# Fitting an antibody to a charged helix and its neighbouring loops

How can one binding surface suit both charged side chains and proline-rich loops? This site mixes the two, so an antibody must balance charge pairing, hydrogen bonding and nonpolar packing. The target is a response regulatory domain-containing protein from Archangiaceae.

Target sequence: MVEDNEDIREGLTDLLESEGYSVVGTASAEDGLARLRTEVFHLVITDYMLPGENGGWMLEQAEREQRLRDTPAVMITAHPRVKPPPGVRLVHKPLDIDDFLRLVDHSVRPPPRAVGA

Starting antibody Fv: VH: QVQLQQSGAELMKPGASVKISCKATGYTFTKYAIAWVKQRPGHGLEWIGEIYPGNGNTNYNEKFKGKATFTADTSSNTAYMQLSSLTSEDSAVYYCARSRRYEGPFYYWGQGTTLTVSS VL: DIQMTQTTSSLSASLGDRVTISCRASQDIFGNLNWYQQKPDGTVKLLIYYTKHLESGVPSRFSGSGSGTDYSLTISNLEQEDIATYFCQQDIFYPETFGGGTKLEIK

Predicted structure:
Amino acid sequence: MVEDNEDIREGLTDLLESEGYSVVGTASAEDGLARLRTEVFHLVITDYMLPGENGGWMLEQAEREQRLRDTPAVMITAHPRVKPPPGVRLVHKPLDIDDFLRLVDHSVRPPPRAVGA
Amino acid sequence: QVQLQQSGAELMKPGASVKISCKATGYTFTKYAIAWVKQRPGHGLEWIGEIYPGNGNTNYNEKFKGKATFTADTSSNTAYMQLSSLTSEDSAVYYCARSRRYEGPFYYWGQGTTLTVSS
Amino acid sequence: DIQMTQTTSSLSASLGDRVTISCRASQDIFGNLNWYQQKPDGTVKLLIYYTKHLESGVPSRFSGSGSGTDYSLTISNLEQEDIATYFCQQDIFYPETFGGGTKLEIK
């Protein structure tokens, strides 16, 4: 999870951890990319409007380095007309906690594998 | 290498419809959005909207809702824009363009298709 | 809709000059400002994305700067191939919008 606001980052981390998820929170796209290079994740949650590089840049770099591995990405924003980066699902604040948790649960589930030829 | 090849120039009468094609090569067609851009002389560039061929989702500039319709054919790797009820204001050069997968800037552009609407 | 304003519609300069093209957004776009070059034959290419990042293959004499609502493209040491129209664009809010363009001519 990449979120530059410390209160929001801590609040979302606490929420997700209370549901049993393992969460890595970072304050910048650059730090998020560093974690994507060293760990495997099942979901990336990011804000696009970050103080350094944006969340789209982070995802594009990770994709080029083959570190993203088709991991789904979700953007959370308070801005009413924000266009999400391509390939990123948008969620608006204020969050409905139940809807958000359902989205996270669906996003981290492995898709059914095609078996055989 | 990524290429977007557009269909040729069109000469149309008012009230007709036209369908402009954009054939994509050099990449996985279903992984990237295709955007459409209008350029009239002296008016710069206008974003018409985009289509995501992988799931068929579209986003239209409100100004062009009812005017433009996007489709994509994943078997031929070709995106289409249909313009309906043509008027002289639809006379322009139309571009298709592609972003990167996770970044929005248009890294690849088609060569443009000139549409002329005259009576 | 966010209006992107390039107040200078055309510019004349000499080879080797340094020119600056301005772009203003009607509201904060948080650095999500791109620059495109359109050659006289109609060919369009991305020069700079996210305010300051040079696209691959773009000469280093091009640079971008700005924040908030005010952005600029600088071309140092102008060359003949730089004859073109330059457009700014925001891509963070629906609908995406472009500036009116600045046509650069060399004396």

All structures and binding effects here are computed estimates, untested by experiment. Numbering runs sequentially along each chain. Antibody residues are marked heavy or light; unmarked residues belong to the target.

## Round 1

Problem: In CDR-H3, heavy R100 lies against E60 and R64, while heavy R101 hydrogen-bonds to E60 through its backbone and forms salt bridges with E63 and D70. What happens to binding with heavy R100->W/R101->V?

Solution: It probably deteriorates sharply. No reliable pose emerges. Removing both positive charges beside an acidic patch may be responsible.

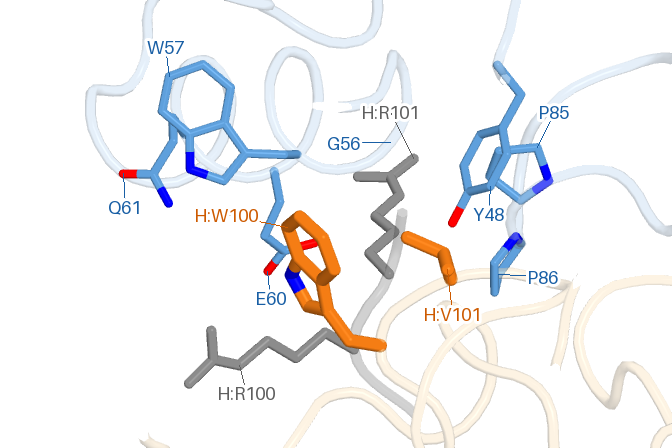
Heavy R100->W/R101->V overlaid on the earlier pose near W57, E60 and Q61, with old side chains gray, new ones orange and target residues blue. Each close-up shows one of several predicted models, with close polar atoms joined by dashes; some don't hold up in repeat predictions, and the text doesn't count them.

## Round 2

Problem: Beside heavy R101, heavy Y102 nestles against L59, E60, E63, L68 and G87. Might heavy R101->Y/Y102->M be expected to bind more poorly?

Solution: Yes, much poorer binding is expected. The model cannot settle on a placement, perhaps because the salt bridges and the well-packed ring go together.

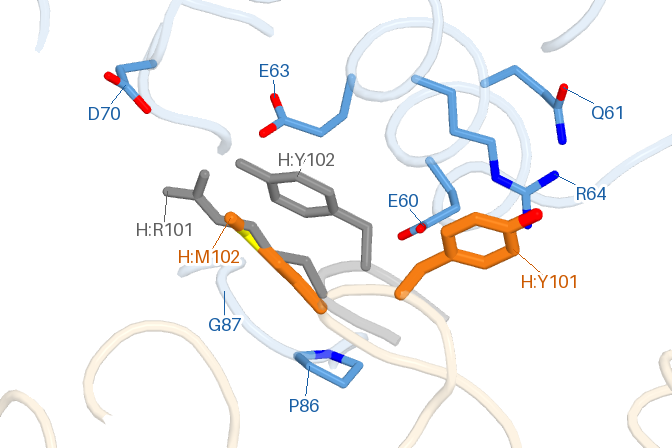
Heavy R101->Y/Y102->M overlaid on the earlier pose near E60, E63 and D70.

## Round 3

Problem: Heavy E103 touches W57 and the like-charged E60; light E96, in CDR-L3, pairs with K83. Does heavy E103->F/light E96->M leave binding better or worse?

Solution: Far worse, by prediction. The phenyl ring may fit badly, but without a dependable pose neither mutation can be singled out.

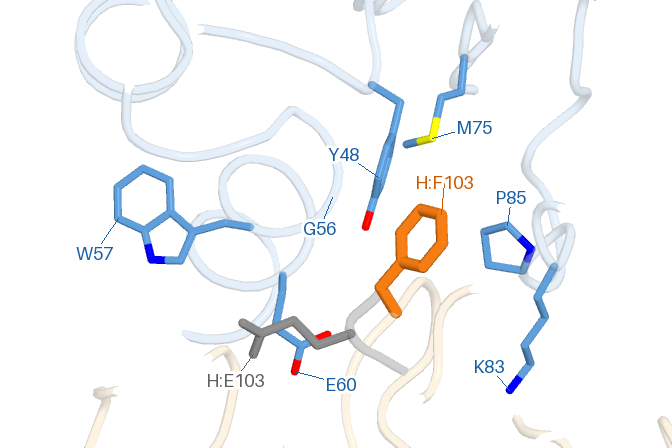
Heavy E103->F near G56, W57 and E60.

## Round 4

Problem: Light H53, in CDR-L2, hydrogen-bonds to E53. Light Y94 bonds backbone to backbone with R81 and contacts V82, K83 and P84. Would light H53->R/Y94->W make a stronger or weaker binder?

Solution: Neither; predicted binding is comparable, and the start remains the current lead. The arginine pairs with E53 and touches W57, and the tryptophan bonds to the V82 backbone. Light Y50 loses its packing on E53, possibly offsetting these gains.

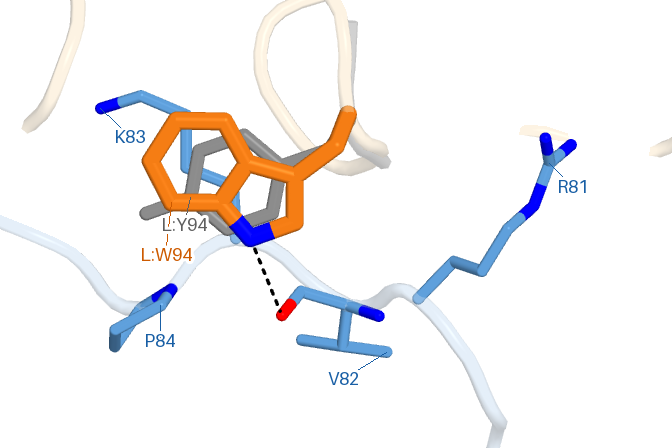
Light Y94->W beside R81, V82, K83 and P84.

## Round 5

Problem: Light Y50 hydrogen-bonds to the G52 backbone and rests on E53 and N54; light Y94 lines the K83 loop. Give a verdict on light Y50->F/Y94->H: tighter, looser or the same?

Solution: Looser in the model, with no trustworthy pose. Phenylalanine lacks the hydroxyl and histidine offers less surface; either could matter.

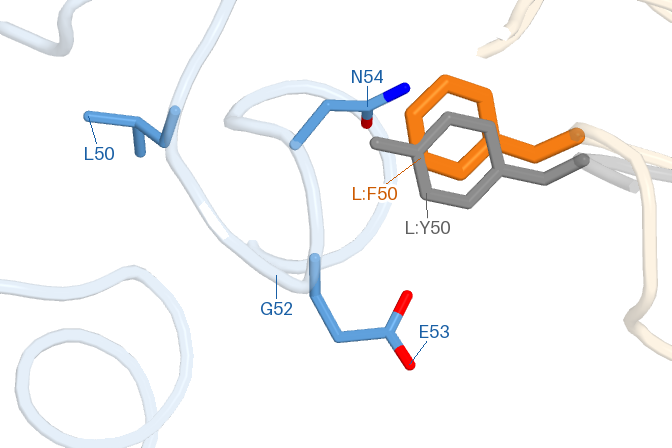
Light Y50->F near G52, E53 and N54.

## Round 6

Problem: Heavy R100 and heavy E103 sit near like charges, R64 and E60 respectively. Is binding lost with heavy R100->Y/E103->Q?

Solution: No, it is predicted to be preserved, and the current lead stands. Both replacements keep the packing, and the glutamine adds G56. Relief from repulsion may be cancelled by losses elsewhere, including the bond from light N32 to N54.

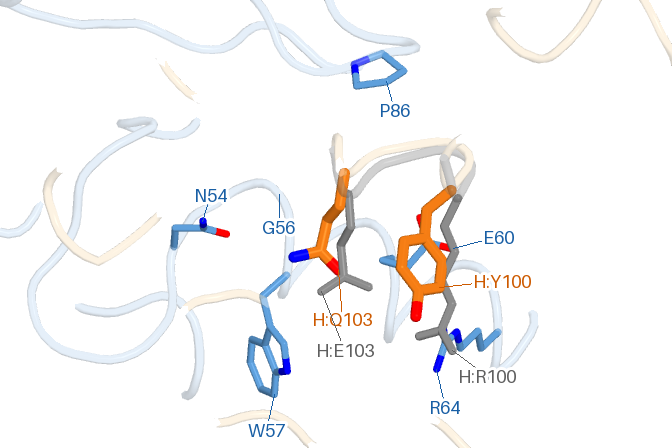
Heavy R100->Y/E103->Q near W57, E60 and R64.

## Round 7

Problem: Heavy R100 lies on E60 and R64, while heavy G104 only grazes P86. What happens to binding with heavy R100->L/G104->N?

Solution: It probably improves, and this becomes the current lead. The leucine keeps the E60 contact without a charge near R64. The asparagine bonds to the K83 backbone and touches P85, plausibly securing the loop. Heavy R101 trades its salt bridges for a backbone bond with G87, so those bridges appear dispensable.

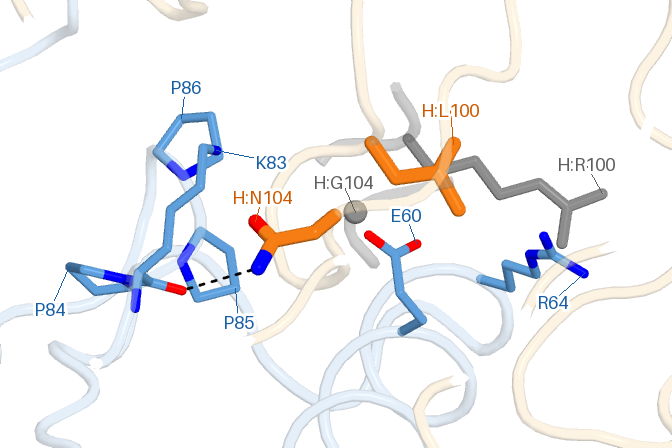
Heavy R100->L/G104->N near E60, R64, K83 and P85.

## Round 8

Problem: Heavy E103 now contacts G56, W57 and E60, and light E96 still pairs with K83. Might heavy E103->L/light E96->I bind more poorly?

Solution: No; it should bind better, and both mutations are kept. The new side chains retain the packing, although the salt bridge goes, and light Y49 gains a hydrogen bond to Q61. Burying branched hydrocarbons may cost less than burying carboxylates. Given round 3, shape seems to matter as well as hydrophobicity.

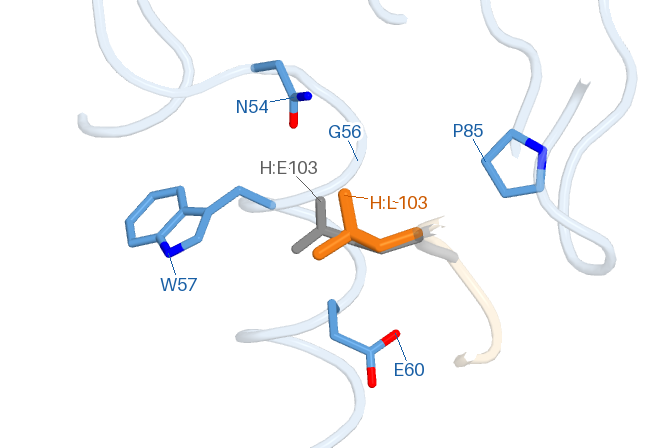
Heavy E103->L beside G56, W57 and E60.

## Round 9

Problem: Heavy L100 touches E60, and light E55 forms a salt bridge with R64. Is heavy L100->Y/light E55->W better or worse than the current lead?

Solution: Worse, the model suggests. The tyrosine still meets E60, but the tryptophan finds no lasting partner, and heavy R101 loses its bond to E60. Since round 6 tolerates this tyrosine, the missing salt bridge is the likelier cause.

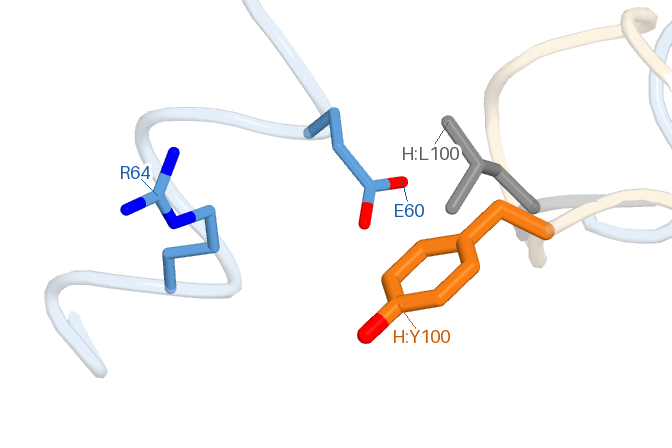
Heavy L100->Y near E60 and R64.

## Round 10

Problem: Heavy P105 has no stable target contact; light Y94 bonds to R81 and lies against V82 and K83. Would heavy P105->A/light Y94->W make a stronger or weaker binder?

Solution: Stronger, as predicted here, giving a new current lead. The tryptophan packs on R81 and bonds to the V82 backbone, while heavy K31 reaches E63 and heavy W47 reaches K83. The alanine stays out of contact but may let CDR-H3 settle differently. Round 4 shows no net gain with this tryptophan, so context probably matters.

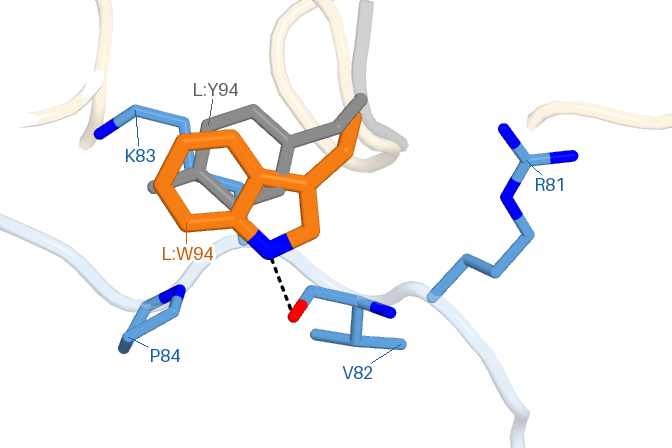
Light Y94->W beside R81, V82 and K83.

## Round 11

Problem: Heavy N104 now bonds to both the backbone and side chain of K83; light F93 touches V82. Is heavy N104->H/light F93->L tighter, looser or the same?

Solution: Much looser, by prediction. The leucine contacts H79, R81 and V82, but the histidine loses the K83 backbone bond, and light W94 its R81 backbone bond. Extra packing apparently cannot replace them.

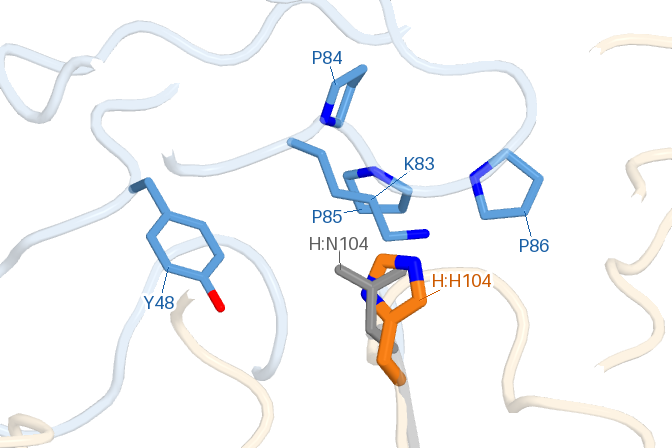
Heavy N104->H near K83 and P85.

## Round 12

Problem: Heavy E50, in CDR-H2, forms a salt bridge with K83, which heavy N104 also holds. Is binding lost with heavy E50->Q/N104->Y?

Solution: Yes, predicted binding declines steeply. The glutamine makes no steady contact. The tyrosine covers K83, P85 and P86 and bonds to the P84 backbone, but the lysine loses these polar partners, a likely penalty.

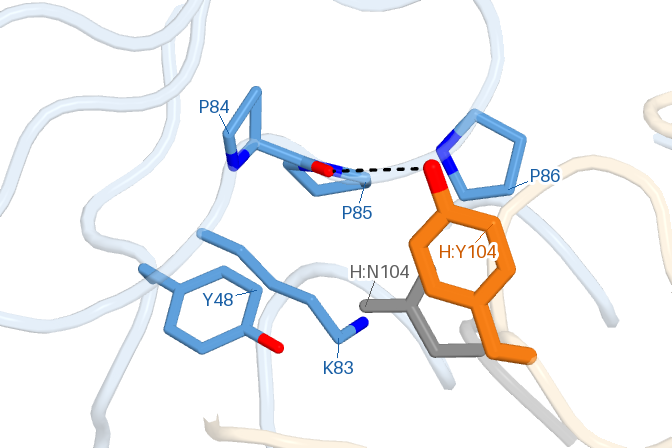
Heavy N104->Y beside K83, P84, P85 and P86.

## Round 13

Problem: Heavy N104 grips K83, and light W94 bonds to the R81 and V82 backbones. What happens on restoring the starting residues with heavy N104->G/light W94->Y?

Solution: Binding probably deteriorates. The glycine loses steady contact, and the tyrosine keeps the R81 bond but not the V82 one. A looser hold on this loop is a plausible cause.

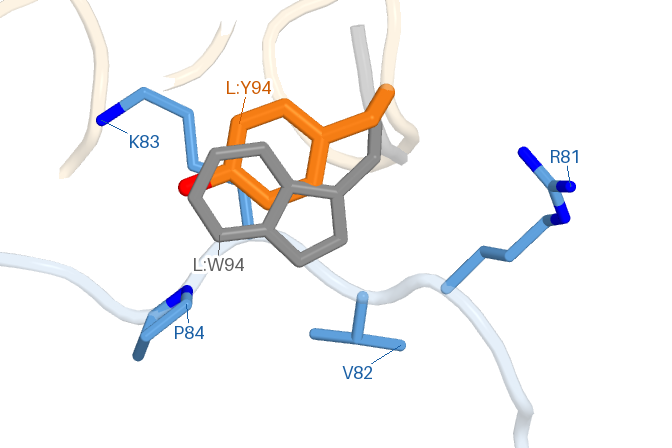
Light W94->Y beside R81, V82 and K83.

## Round 14

Problem: Heavy N104 holds K83, and light F93 rests on V82. Might heavy N104->S/light F93->D bind more poorly?

Solution: Yes, poorer binding is expected. The serine bonds to K83 but misses its backbone. The aspartate pairs with R81, yet light W94 loses its backbone bond there, so the new salt bridge seems a poor exchange.

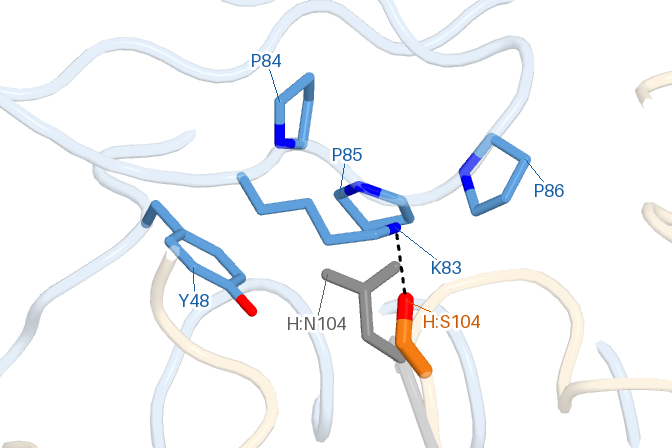
Heavy N104->S near K83 and P85.

## Round 15

Problem: Heavy N104 bonds to K83; light I92 packs against Y48 and M49 and shares a backbone bond with K83. Does heavy N104->W/light I92->D leave binding better or worse?

Solution: Far worse in the model. The tryptophan covers P85 and P86 and bonds to the P84 backbone instead of K83. The aspartate keeps the backbone bond and adds one to H79, but abandons Y48 and M49. Both trades could be costly.

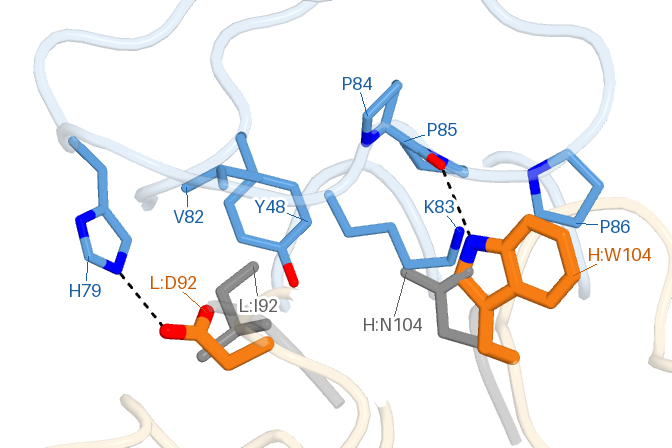
Heavy N104->W/light I92->D near Y48, H79, K83 and P85.

## Round 16

Problem: Light K52 forms a salt bridge with E53, and light I96 touches K83. Would light K52->H/I96->T make a stronger or weaker binder?

Solution: Neither; predicted binding is comparable, so the current lead stays. The histidine hydrogen-bonds to E53, which light H53 now packs against, while the threonine loses steady contact. Both positions seem to allow some variation.

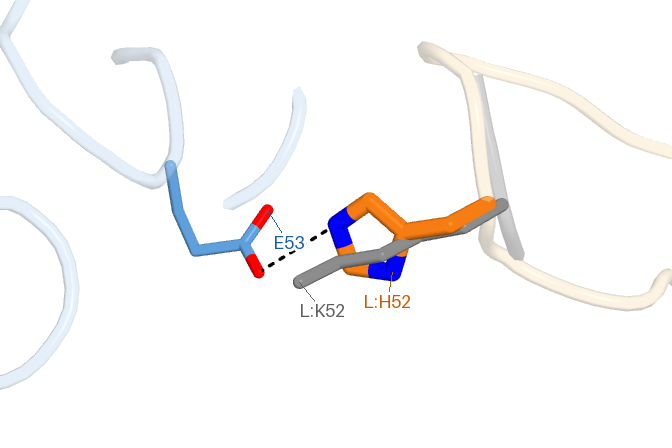
Light K52->H beside E53.

## What this target wants

The best design comes from round 10 and carries heavy R100->L/E103->L/G104->N/P105->A and light Y94->W/E96->I. It is predicted to bind far better than the start, with a confidently modelled interface.

Final sequence: VH: QVQLQQSGAELMKPGASVKISCKATGYTFTKYAIAWVKQRPGHGLEWIGEIYPGNGNTNYNEKFKGKATFTADTSSNTAYMQLSSLTSEDSAVYYCARSLRYLNAFYYWGQGTTLTVSS VL: DIQMTQTTSSLSASLGDRVTISCRASQDIFGNLNWYQQKPDGTVKLLIYYTKHLESGVPSRFSGSGSGTDYSLTISNLEQEDIATYFCQQDIFWPITFGGGTKLEIK

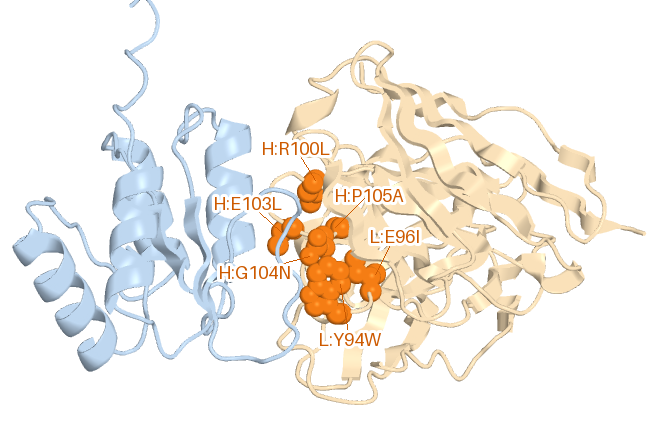
The final complex, with the target pale blue, the antibody pale orange and changed side chains as orange spheres.

Every mutation comes paired, so individual credit remains an inference. The predictions favor a precise hold on the K83 loop: an acid at heavy 50, asparagine at heavy 104, tryptophan at light 94, and nonpolar side chains at light 92 and 93. Against the E60 helix, they favor leucines at heavy 100 and 103 flanking heavy R101 and heavy Y102, with light E55 facing R64. They also favor keeping light Y50 by G52, while light 52, 53 and 96 look more forgiving.

The variants predicted to suffer warn against rings or very small residues at heavy 104, acids at light 92 or 93, and giving up backbone hydrogen bonds for extra packing.